# Antibody Fv variants against Malassezia prefoldin subunit 6

The helical site on Malassezia prefoldin subunit 6 mixes hydrophobic side chains with charged and amide groups. A binder must cover the nonpolar surface while compensating the polar groups for the water it displaces.

Target sequence: MPDEERLRAAATKFQEIQTQFESVVDSQQQLLSQLSENQQVQKEFGSLAPDARVYKRTGPVLLPQDFKEARVNVEKRIEFIQNEIKRVEDKIQSLGTQRDTIRNDILAIQQGS

Starting Fv: VH: QVQLQESGPGLVKPSETLSLTCTVSGFSVSIYYLHWVRQAPGKGLEWLGVIFGEKDTIYNTPFTSRLTISVDTSKNQFSLKLSSVTAADTAVYYCAREHFVAFDHWGQGTLVTVSS VL: EIVLTQSPDFQSVTPKEKVTITCRASQSVSAYLHWYQQKPDQSPKLLIKHASTLESGIPSRFSGSGSGTDFTLTINSLEAEDAATYYCQQTFSYPPTFGQGTKLEIK

In silico complex, binder last:
Amino acid sequence: MPDEERLRAAATKFQEIQTQFESVVDSQQQLLSQLSENQQVQKEFGSLAPDARVYKRTGPVLLPQDFKEARVNVEKRIEFIQNEIKRVEDKIQSLGTQRDTIRNDILAIQQGS
Amino acid sequence: QVQLQESGPGLVKPSETLSLTCTVSGFSVSIYYLHWVRQAPGKGLEWLGVIFGEKDTIYNTPFTSRLTISVDTSKNQFSLKLSSVTAADTAVYYCAREHFVAFDHWGQGTLVTVSS
Amino acid sequence: EIVLTQSPDFQSVTPKEKVTITCRASQSVSAYLHWYQQKPDQSPKLLIKHASTLESGIPSRFSGSGSGTDFTLTINSLEAEDAATYYCQQTFSYPPTFGQGTKLEIK
């Protein structure tokens, strides 16, 4: 390939990876914000529904049902968010590595190595 | 700025499939619980189903045999297909985003009429 | 399936007065009760989440209270733009369900 054509192909690929990287970083920020807000509300439910603590300490108490269902629903939301954060972090690292490789290829083409 | 917007045919013939798309901006469809809700003219709100994690769905019991909800992450959209429609399926259809168990953003709604 | 029953179905109210709307659940929904406002030809708009938390951007004249089975939406000093239908919603168990609605009109 002519050096100009190789450089253009590498620059195009660099831009594609950079666009994906920026999109995934934006998703990470949204997930972190979601997690913080969900954890705050989970904390509030612990405060609003002391029934779990009363139930543990005093034995069976006739309470409004389903504190466990409420926690299961909230816990599933938090678990979902945490799993997505792990996936996104792995993708950020992978895209960062790909971007660095392409940057080095561009530098090598420009220096006539 | 979070926005959702429904699109699709406003008129569907009986026995055919109703197909709607919700186009989303300001957030990724893959990281929220996303719902469909409908409202028959002059009536209340009826929850249809939810999708999360791109493929996990829960459908309201009357619709389990007719309803499909799906996600297209490349277009940042999620969709509804309701098969074998009748006049009883005539309604305004809304897409909605769930944030910590509340539906914090809704589309503007689209009227779908089932008629010959 | 959890049934939500609102009261009243309809109310005609003088501006600047206090309005109270109730929602009763057929079984406990803890604090997973939300309130929406829907104006004619518009989509629902979240007002109150988690029984009592005011959604960002909603006027402070709106407030919510209750837990378990009995919930109240209060509008302090009603304004003309508050004419709408109001719905409660539970998201404690599947399926999420809505109350039948309360229509407010301004005299």

All structures and binding changes here come from computational prediction, not laboratory measurement. Numbering runs sequentially along each chain, without an antibody numbering scheme. Each trial is compared with the parent, the best design up to that point.

## Trial 1: heavy-chain p.Ser30Leu + p.Gly53Glu + p.Phe100Ile

Predicted binding is reduced. The replacements add hydrophobic bulk to CDR-H1, put an acid in place of a flexible CDR-H2 glycine and remove a ring from CDR-H3. Neither the starting Fv nor this variant is placed reliably on the target, so contacts cannot explain the result.

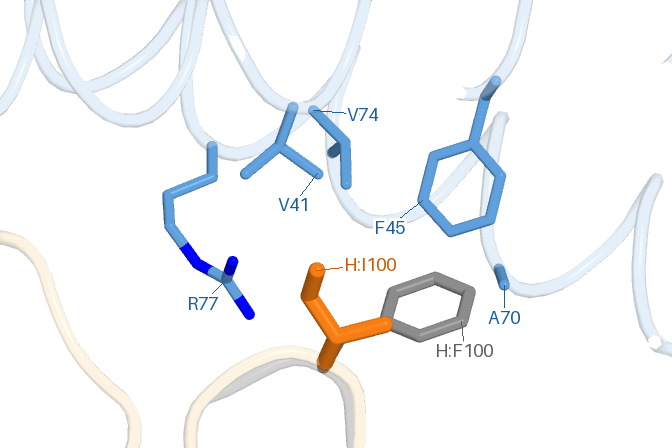
Heavy-chain p.Phe100Ile is overlaid near target Val41, Phe45 and Val74, with the old side chain gray, the new one orange and target residues blue. Each close-up shows one of several predicted models, with close polar atoms joined by dashes; only those that persist from model to model count as bonds in the text.

## Trial 2: heavy-chain p.Tyr33Trp + p.Phe100Asn + light-chain p.Ser93Met

This variant ranks lower than the parent. CDR-H1 gains a larger ring, CDR-H3 trades a ring for a small amide, and CDR-L3 gains a flexible nonpolar side chain. Their target partners are uncertain.

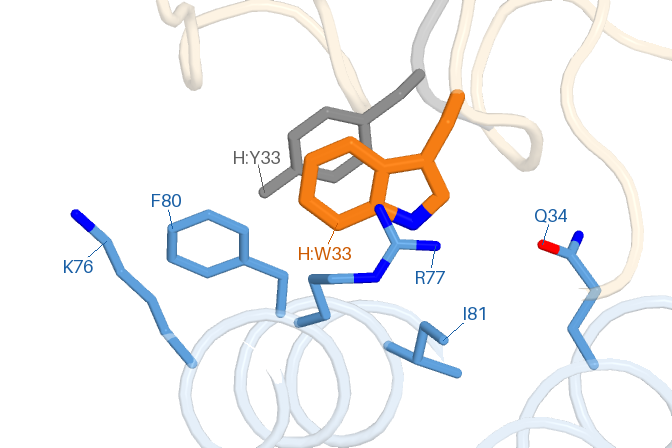
Heavy-chain p.Tyr33Trp is shown with target Arg77, Phe80 and Ile81.

## Trial 3: heavy-chain p.His99Leu + p.Phe100Asp

By the model, this pair makes the Fv less likely to bind. Adjacent CDR-H3 rings give way to an aliphatic side chain and a negative charge, and no dependable binding geometry emerges.

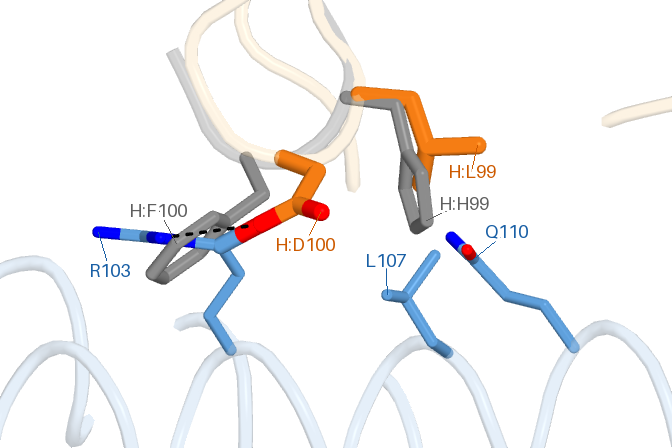
Heavy-chain p.His99Leu + p.Phe100Asp is overlaid near target Arg103, Leu107 and Gln110.

## Trial 4: heavy-chain p.Tyr33His + light-chain p.Ser28Asp + p.Tyr32Asn

The combination reduces predicted binding. Tyrosines in CDR-H1 and CDR-L1 become smaller polar residues, and CDR-L1 gains an acid. Lost aromatic surface may matter, but the modelled complex is too uncertain to show it.

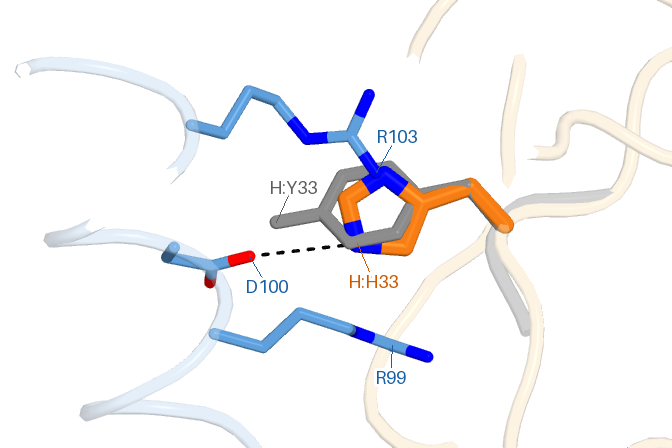
Heavy-chain p.Tyr33His is overlaid near target Arg99, Asp100 and Arg103.

## Trial 5: heavy-chain p.Ser30Gly + p.Tyr32His + p.Glu98Gln

The resulting Fv ranks lower. CDR-H1 gains backbone freedom and a smaller ring, while CDR-H3 loses a negative charge with little change in shape. There are no trustworthy contacts to interpret.

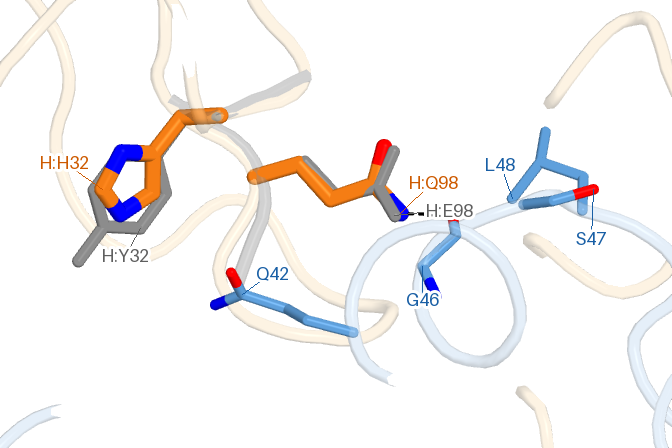
Heavy-chain p.Tyr32His + p.Glu98Gln is overlaid near target Gln42, Ser47 and Leu48.

## Trial 6: heavy-chain p.Gly26His + p.Ile31His + p.Tyr32Leu

Predicted binding is again reduced. CDR-H1 takes on two polar imidazoles and exchanges a phenol for an aliphatic group. The orientation on the target stays unresolved.

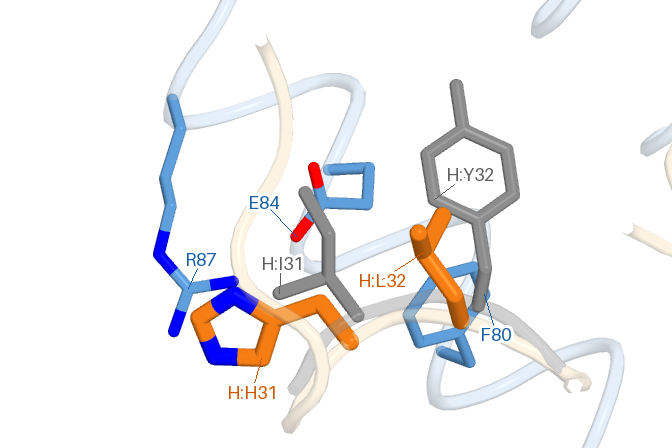
Heavy-chain p.Ile31His + p.Tyr32Leu is overlaid near target Phe80, Glu84 and Arg87.

## Trial 7: heavy-chain p.Phe100Arg + light-chain p.Ser28Gly

The model rates this variant less likely to bind, so the starting Fv remains the parent. A long cation replaces the CDR-H3 phenyl ring and CDR-L1 loses a hydroxyl, without settling the Fv on the target.

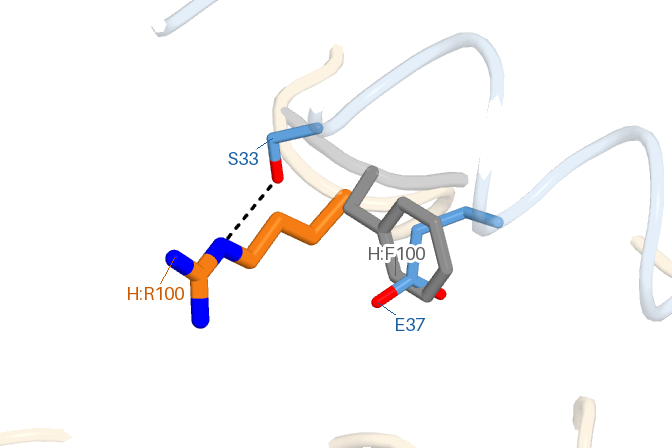
Heavy-chain p.Phe100Arg is overlaid near target Ser33 and Glu37.

## Trial 8: heavy-chain p.His99Arg + p.Val101Tyr

Predicted binding is greatly improved, and both replacements are carried forward. Where the parent has no reliable placement, this CDR-H3 makes defined contacts. Heavy-chain Arg99 forms a salt bridge with target Glu37 and a hydrogen bond to target Ser33. Heavy-chain Tyr101 hydrogen-bonds to target Asn38 and lies against target Arg77.

Arginine offers more reach and a steadier positive charge than histidine, while tyrosine supplies a flat face and a polar tip that valine lacks. Both plausibly help, but their contributions are not separated.

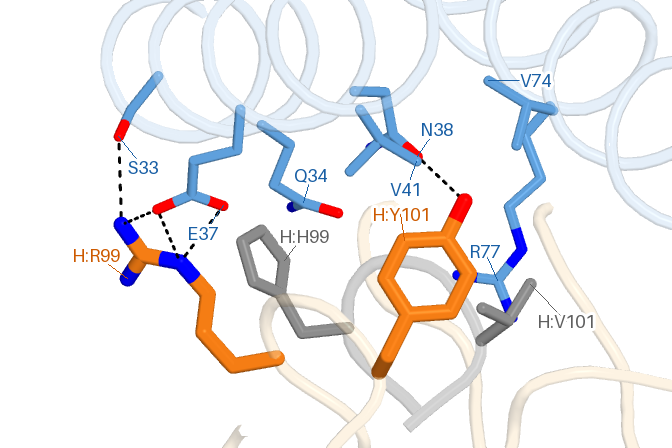
Heavy-chain p.His99Arg + p.Val101Tyr is shown with target Ser33, Glu37, Asn38 and Arg77.

## Trial 9: heavy-chain p.Asp56Lys + p.Phe100Ile + p.Tyr101Thr

This variant ranks far below the new parent. In CDR-H2, Lys56 loses the aspartate's contact with target Phe80. Heavy-chain Ile100 keeps the phenylalanine's contacts with target Glu37 and Val41 and adds Asn38, but heavy-chain Thr101 leaves target Asn38 and Arg77 for Val72.

The Fv shifts: heavy-chain Tyr33 meets target Phe80, while other heavy-chain contacts with target Gln30, Ile81 and Glu84 disappear. Threonine may be too short to bridge the helices, although the other replacements could share responsibility.

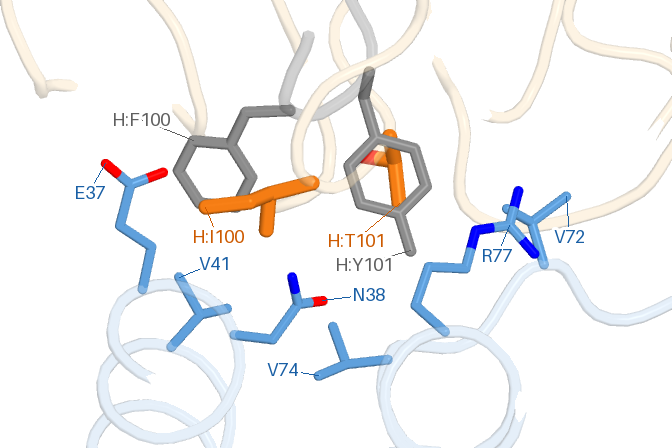
Heavy-chain p.Phe100Ile + p.Tyr101Thr is shown with target Asn38, Val41, Val72 and Arg77.

## Trial 10: heavy-chain p.Phe52Met + light-chain p.Phe92Leu

Predicted binding is essentially unchanged, and the parent is retained. In CDR-H2, Phe52 rests against target Phe80, Ile81 and Glu84, whereas methionine only grazes Phe80. In CDR-L3, Leu92 keeps target Phe67 and Ala70 and exchanges Asp66 for Phe45, a more natural partner for a hydrocarbon.

Light-chain hydrogen bonds to target Glu44 and Glu69 appear as heavy-chain bonds to target Asn38 and Glu84 are lost. The gains and losses may cancel.

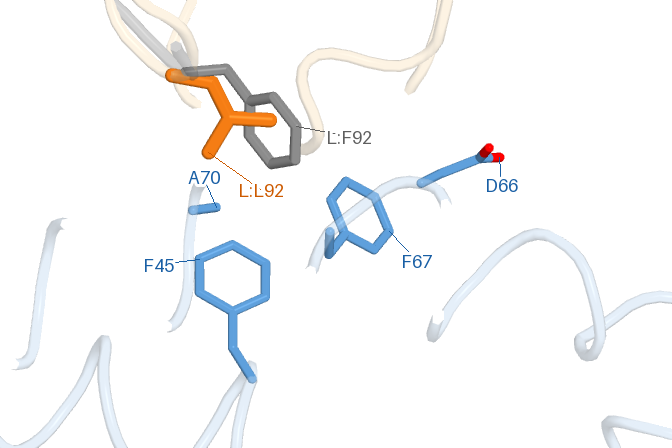
Light-chain p.Phe92Leu is shown with target Phe45, Asp66, Phe67 and Ala70.

## Trial 11: heavy-chain p.Phe100His + light-chain p.Gln27His

The Fv becomes much less likely to bind, by the model. In the parent, heavy-chain Phe100 covers target Glu37 and Val41, and light-chain Gln27 hydrogen-bonds to target Asp66. The variant cannot be placed reliably. Polar histidine may cover target Val41 poorly, but neither replacement is tested alone.

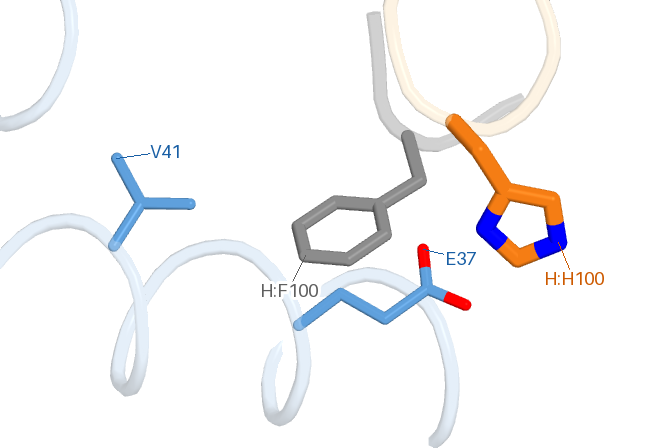
Heavy-chain p.Phe100His is shown with target Glu37 and Val41.

## Trial 12: heavy-chain p.Tyr101Trp + light-chain p.Phe92Leu + p.Tyr94Glu

This variant ranks higher and becomes the parent. Heavy-chain Trp101 preserves the hydrogen bond to target Asn38 and the contact with Arg77, and also reaches target Val41 and Val74. Its indole combines a hydrogen-bond donor with a broader nonpolar face, which appears to suit this mixed surface.

Light-chain Leu92 again trades target Asp66 for Phe45, and light-chain Ser30 gains a hydrogen bond to target Glu44. Light-chain Glu94 gives up the tyrosine's bond to target Arg77 and most of its contact with target Asn73. Better hydrophobic packing may outweigh that loss, though the gain belongs to the set as a whole.

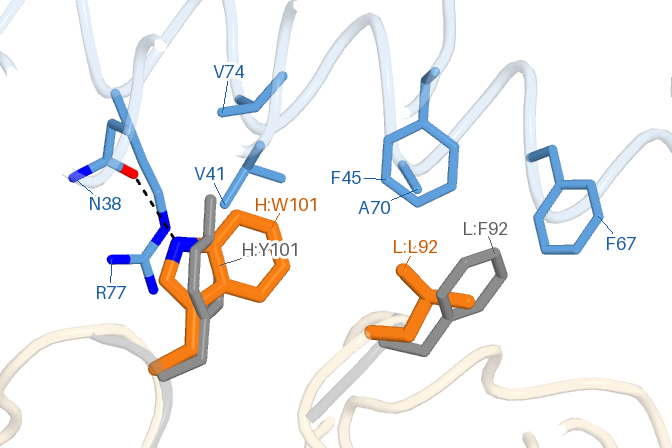
Heavy-chain p.Tyr101Trp + light-chain p.Phe92Leu is shown with target Asn38, Val41, Phe45, Phe67 and Val74.

## Trial 13: heavy-chain p.Ile31Met + p.Tyr32Asn + light-chain p.Glu94Gln

These replacements reduce predicted binding. In CDR-H1, Met31 keeps most of the isoleucine's contacts but loses target Gln30. Neighboring Asn32 retains neither the tyrosine's hydrogen bond to target Gln30 nor its packing against Gln30 and Gln34. Heavy-chain bonds to target Ser33, Glu84 and Arg87 also disappear.

Light-chain Gln94 sits more closely against target Asn73, and the heavy chain adds contacts with target Lys76, Arg77 and Ile81. These apparently do not make up for the losses.

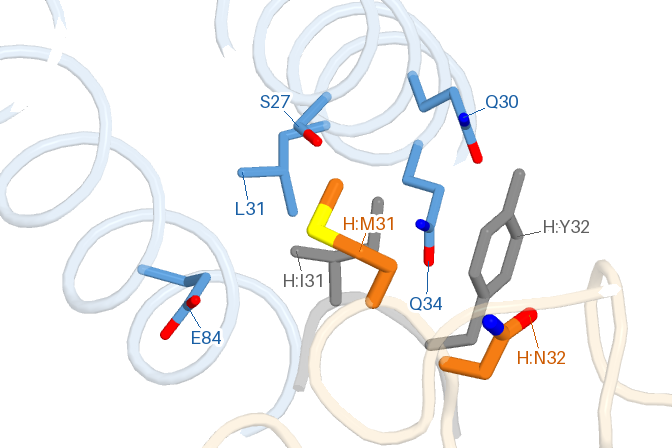
Heavy-chain p.Ile31Met + p.Tyr32Asn is shown with target Ser27, Gln30, Leu31 and Gln34.

## Trial 14: heavy-chain p.Tyr33Arg + p.Asp56Glu + light-chain p.Glu94Lys

The variant ranks far lower, and its position on the target becomes uncertain. In the parent, heavy-chain Tyr33 and Asp56 touch target Arg77 and Phe80, respectively, and light-chain Glu94 skims target Asn73. The new positive charges could be repelled by target Arg77, although the longer acid may also fit poorly.

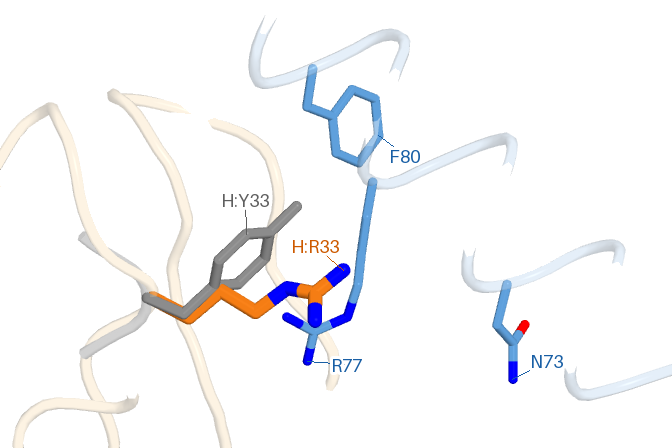
Heavy-chain p.Tyr33Arg is overlaid near target Asn73, Arg77 and Phe80.

## Trial 15: light-chain p.Ser30Asp + p.Tyr32Trp

Predicted binding is sharply reduced. Both parental CDR-L1 residues hydrogen-bond to target Glu44, and the tyrosine also covers target Val41 and Phe45. Afterwards, the aspartate merely brushes target Phe67 and the tryptophan keeps only Val41. The Fv shifts, and heavy-chain Ser30 loses its bonds to target Glu84 and Arg87. Repulsion from target Glu44 and a poorly fitting larger ring are both plausible causes.

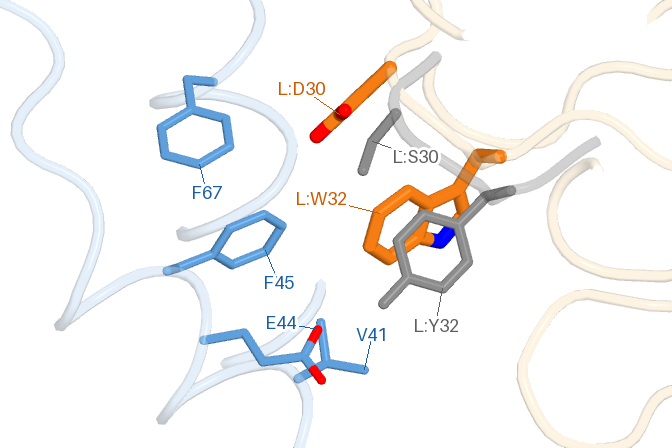
Light-chain p.Ser30Asp + p.Tyr32Trp is shown with target Val41, Glu44, Phe45 and Phe67.

## Trial 16: heavy-chain p.Tyr33Asp + p.Trp101Thr

By the model, binding is far less likely. Both parental rings lie against target Arg77, and the tryptophan also engages target Asn38, Val41 and Val74. With short polar residues in their place, no dependable complex is predicted. Offering that arginine an acid seems no substitute for the combined aromatic surface.

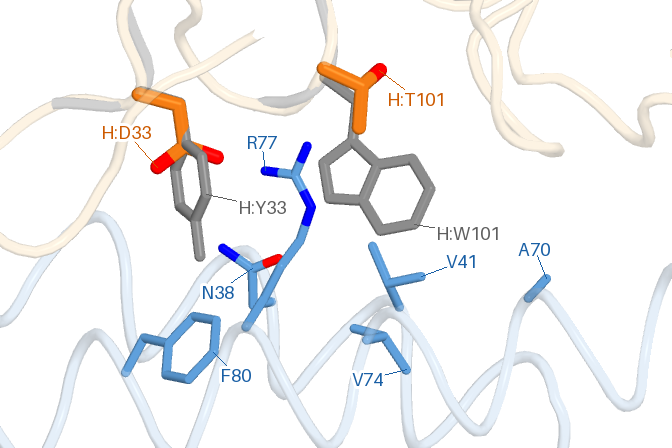
Heavy-chain p.Tyr33Asp + p.Trp101Thr is overlaid near target Asn38, Val41, Val74 and Arg77.

## Trial 17: light-chain p.Gln27Pro + p.Tyr32Asn

This pair ranks much lower than the parent. In CDR-L1, Pro27 loses a marginal contact with target Asp66, while Asn32 loses the tyrosine's hold on target Val41, Glu44 and Phe45. Heavy-chain Trp101 also releases target Asn38 and Val41, and new contacts elsewhere with target Asn38, Asp66 and Phe80 do not appear to compensate. The missing tyrosine is a likely cause, though proline may also distort the loop.

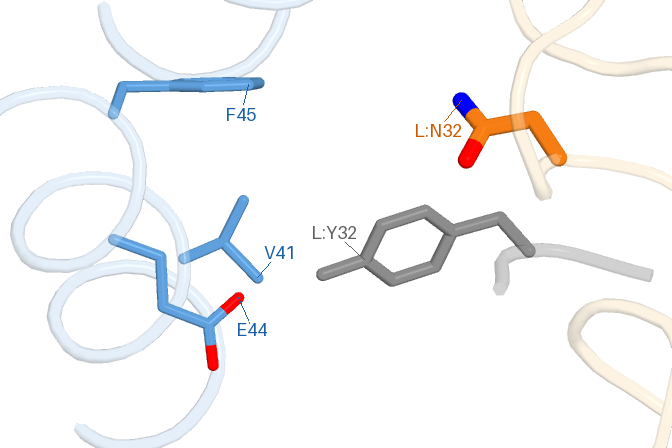
Light-chain p.Tyr32Asn is shown with target Val41, Glu44 and Phe45.

## Final design: heavy-chain p.His99Arg + p.Val101Trp + light-chain p.Phe92Leu + p.Tyr94Glu

The trial 12 variant is the best overall, ranking far above the starting Fv with a confidently predicted interface.

Final Fv: VH: QVQLQESGPGLVKPSETLSLTCTVSGFSVSIYYLHWVRQAPGKGLEWLGVIFGEKDTIYNTPFTSRLTISVDTSKNQFSLKLSSVTAADTAVYYCARERFWAFDHWGQGTLVTVSS VL: EIVLTQSPDFQSVTPKEKVTITCRASQSVSAYLHWYQQKPDQSPKLLIKHASTLESGIPSRFSGSGSGTDFTLTINSLEAEDAATYYCQQTLSEPPTFGQGTKLEIK

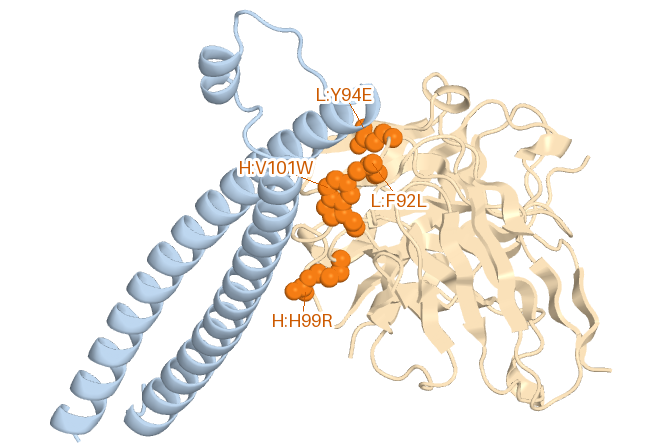
The final complex shows the target pale blue, the Fv pale orange and side chains that differ from the start as orange spheres.

In CDR-H3, the predictions favor arginine at position 99 facing target Glu37, a nonpolar ring at 100, and a large hydrogen-bonding aromatic at 101 between target Asn38, Val41, Val74 and Arg77. Heavy-chain Glu98 and Tyr33 meet that same arginine with a salt bridge and a ring.

On the light chain, they favor hydroxyls from Ser30 and Tyr32 toward target Glu44, and a hydrophobic residue at 92 against target Phe45, Phe67 and Ala70. On the heavy chain, Ile31 and Tyr32 supply packing along target Ser27 to Gln34, Phe52 covers target Phe80 and Ile81, and a small polar Ser30 bonds to target Glu84 and Arg87.

Because every trial combines replacements, single-position rules remain inferences. The predictions argue against small polar residues in place of the interface rings, tryptophan at light-chain 32, and like charges beside target Glu44 or Arg77.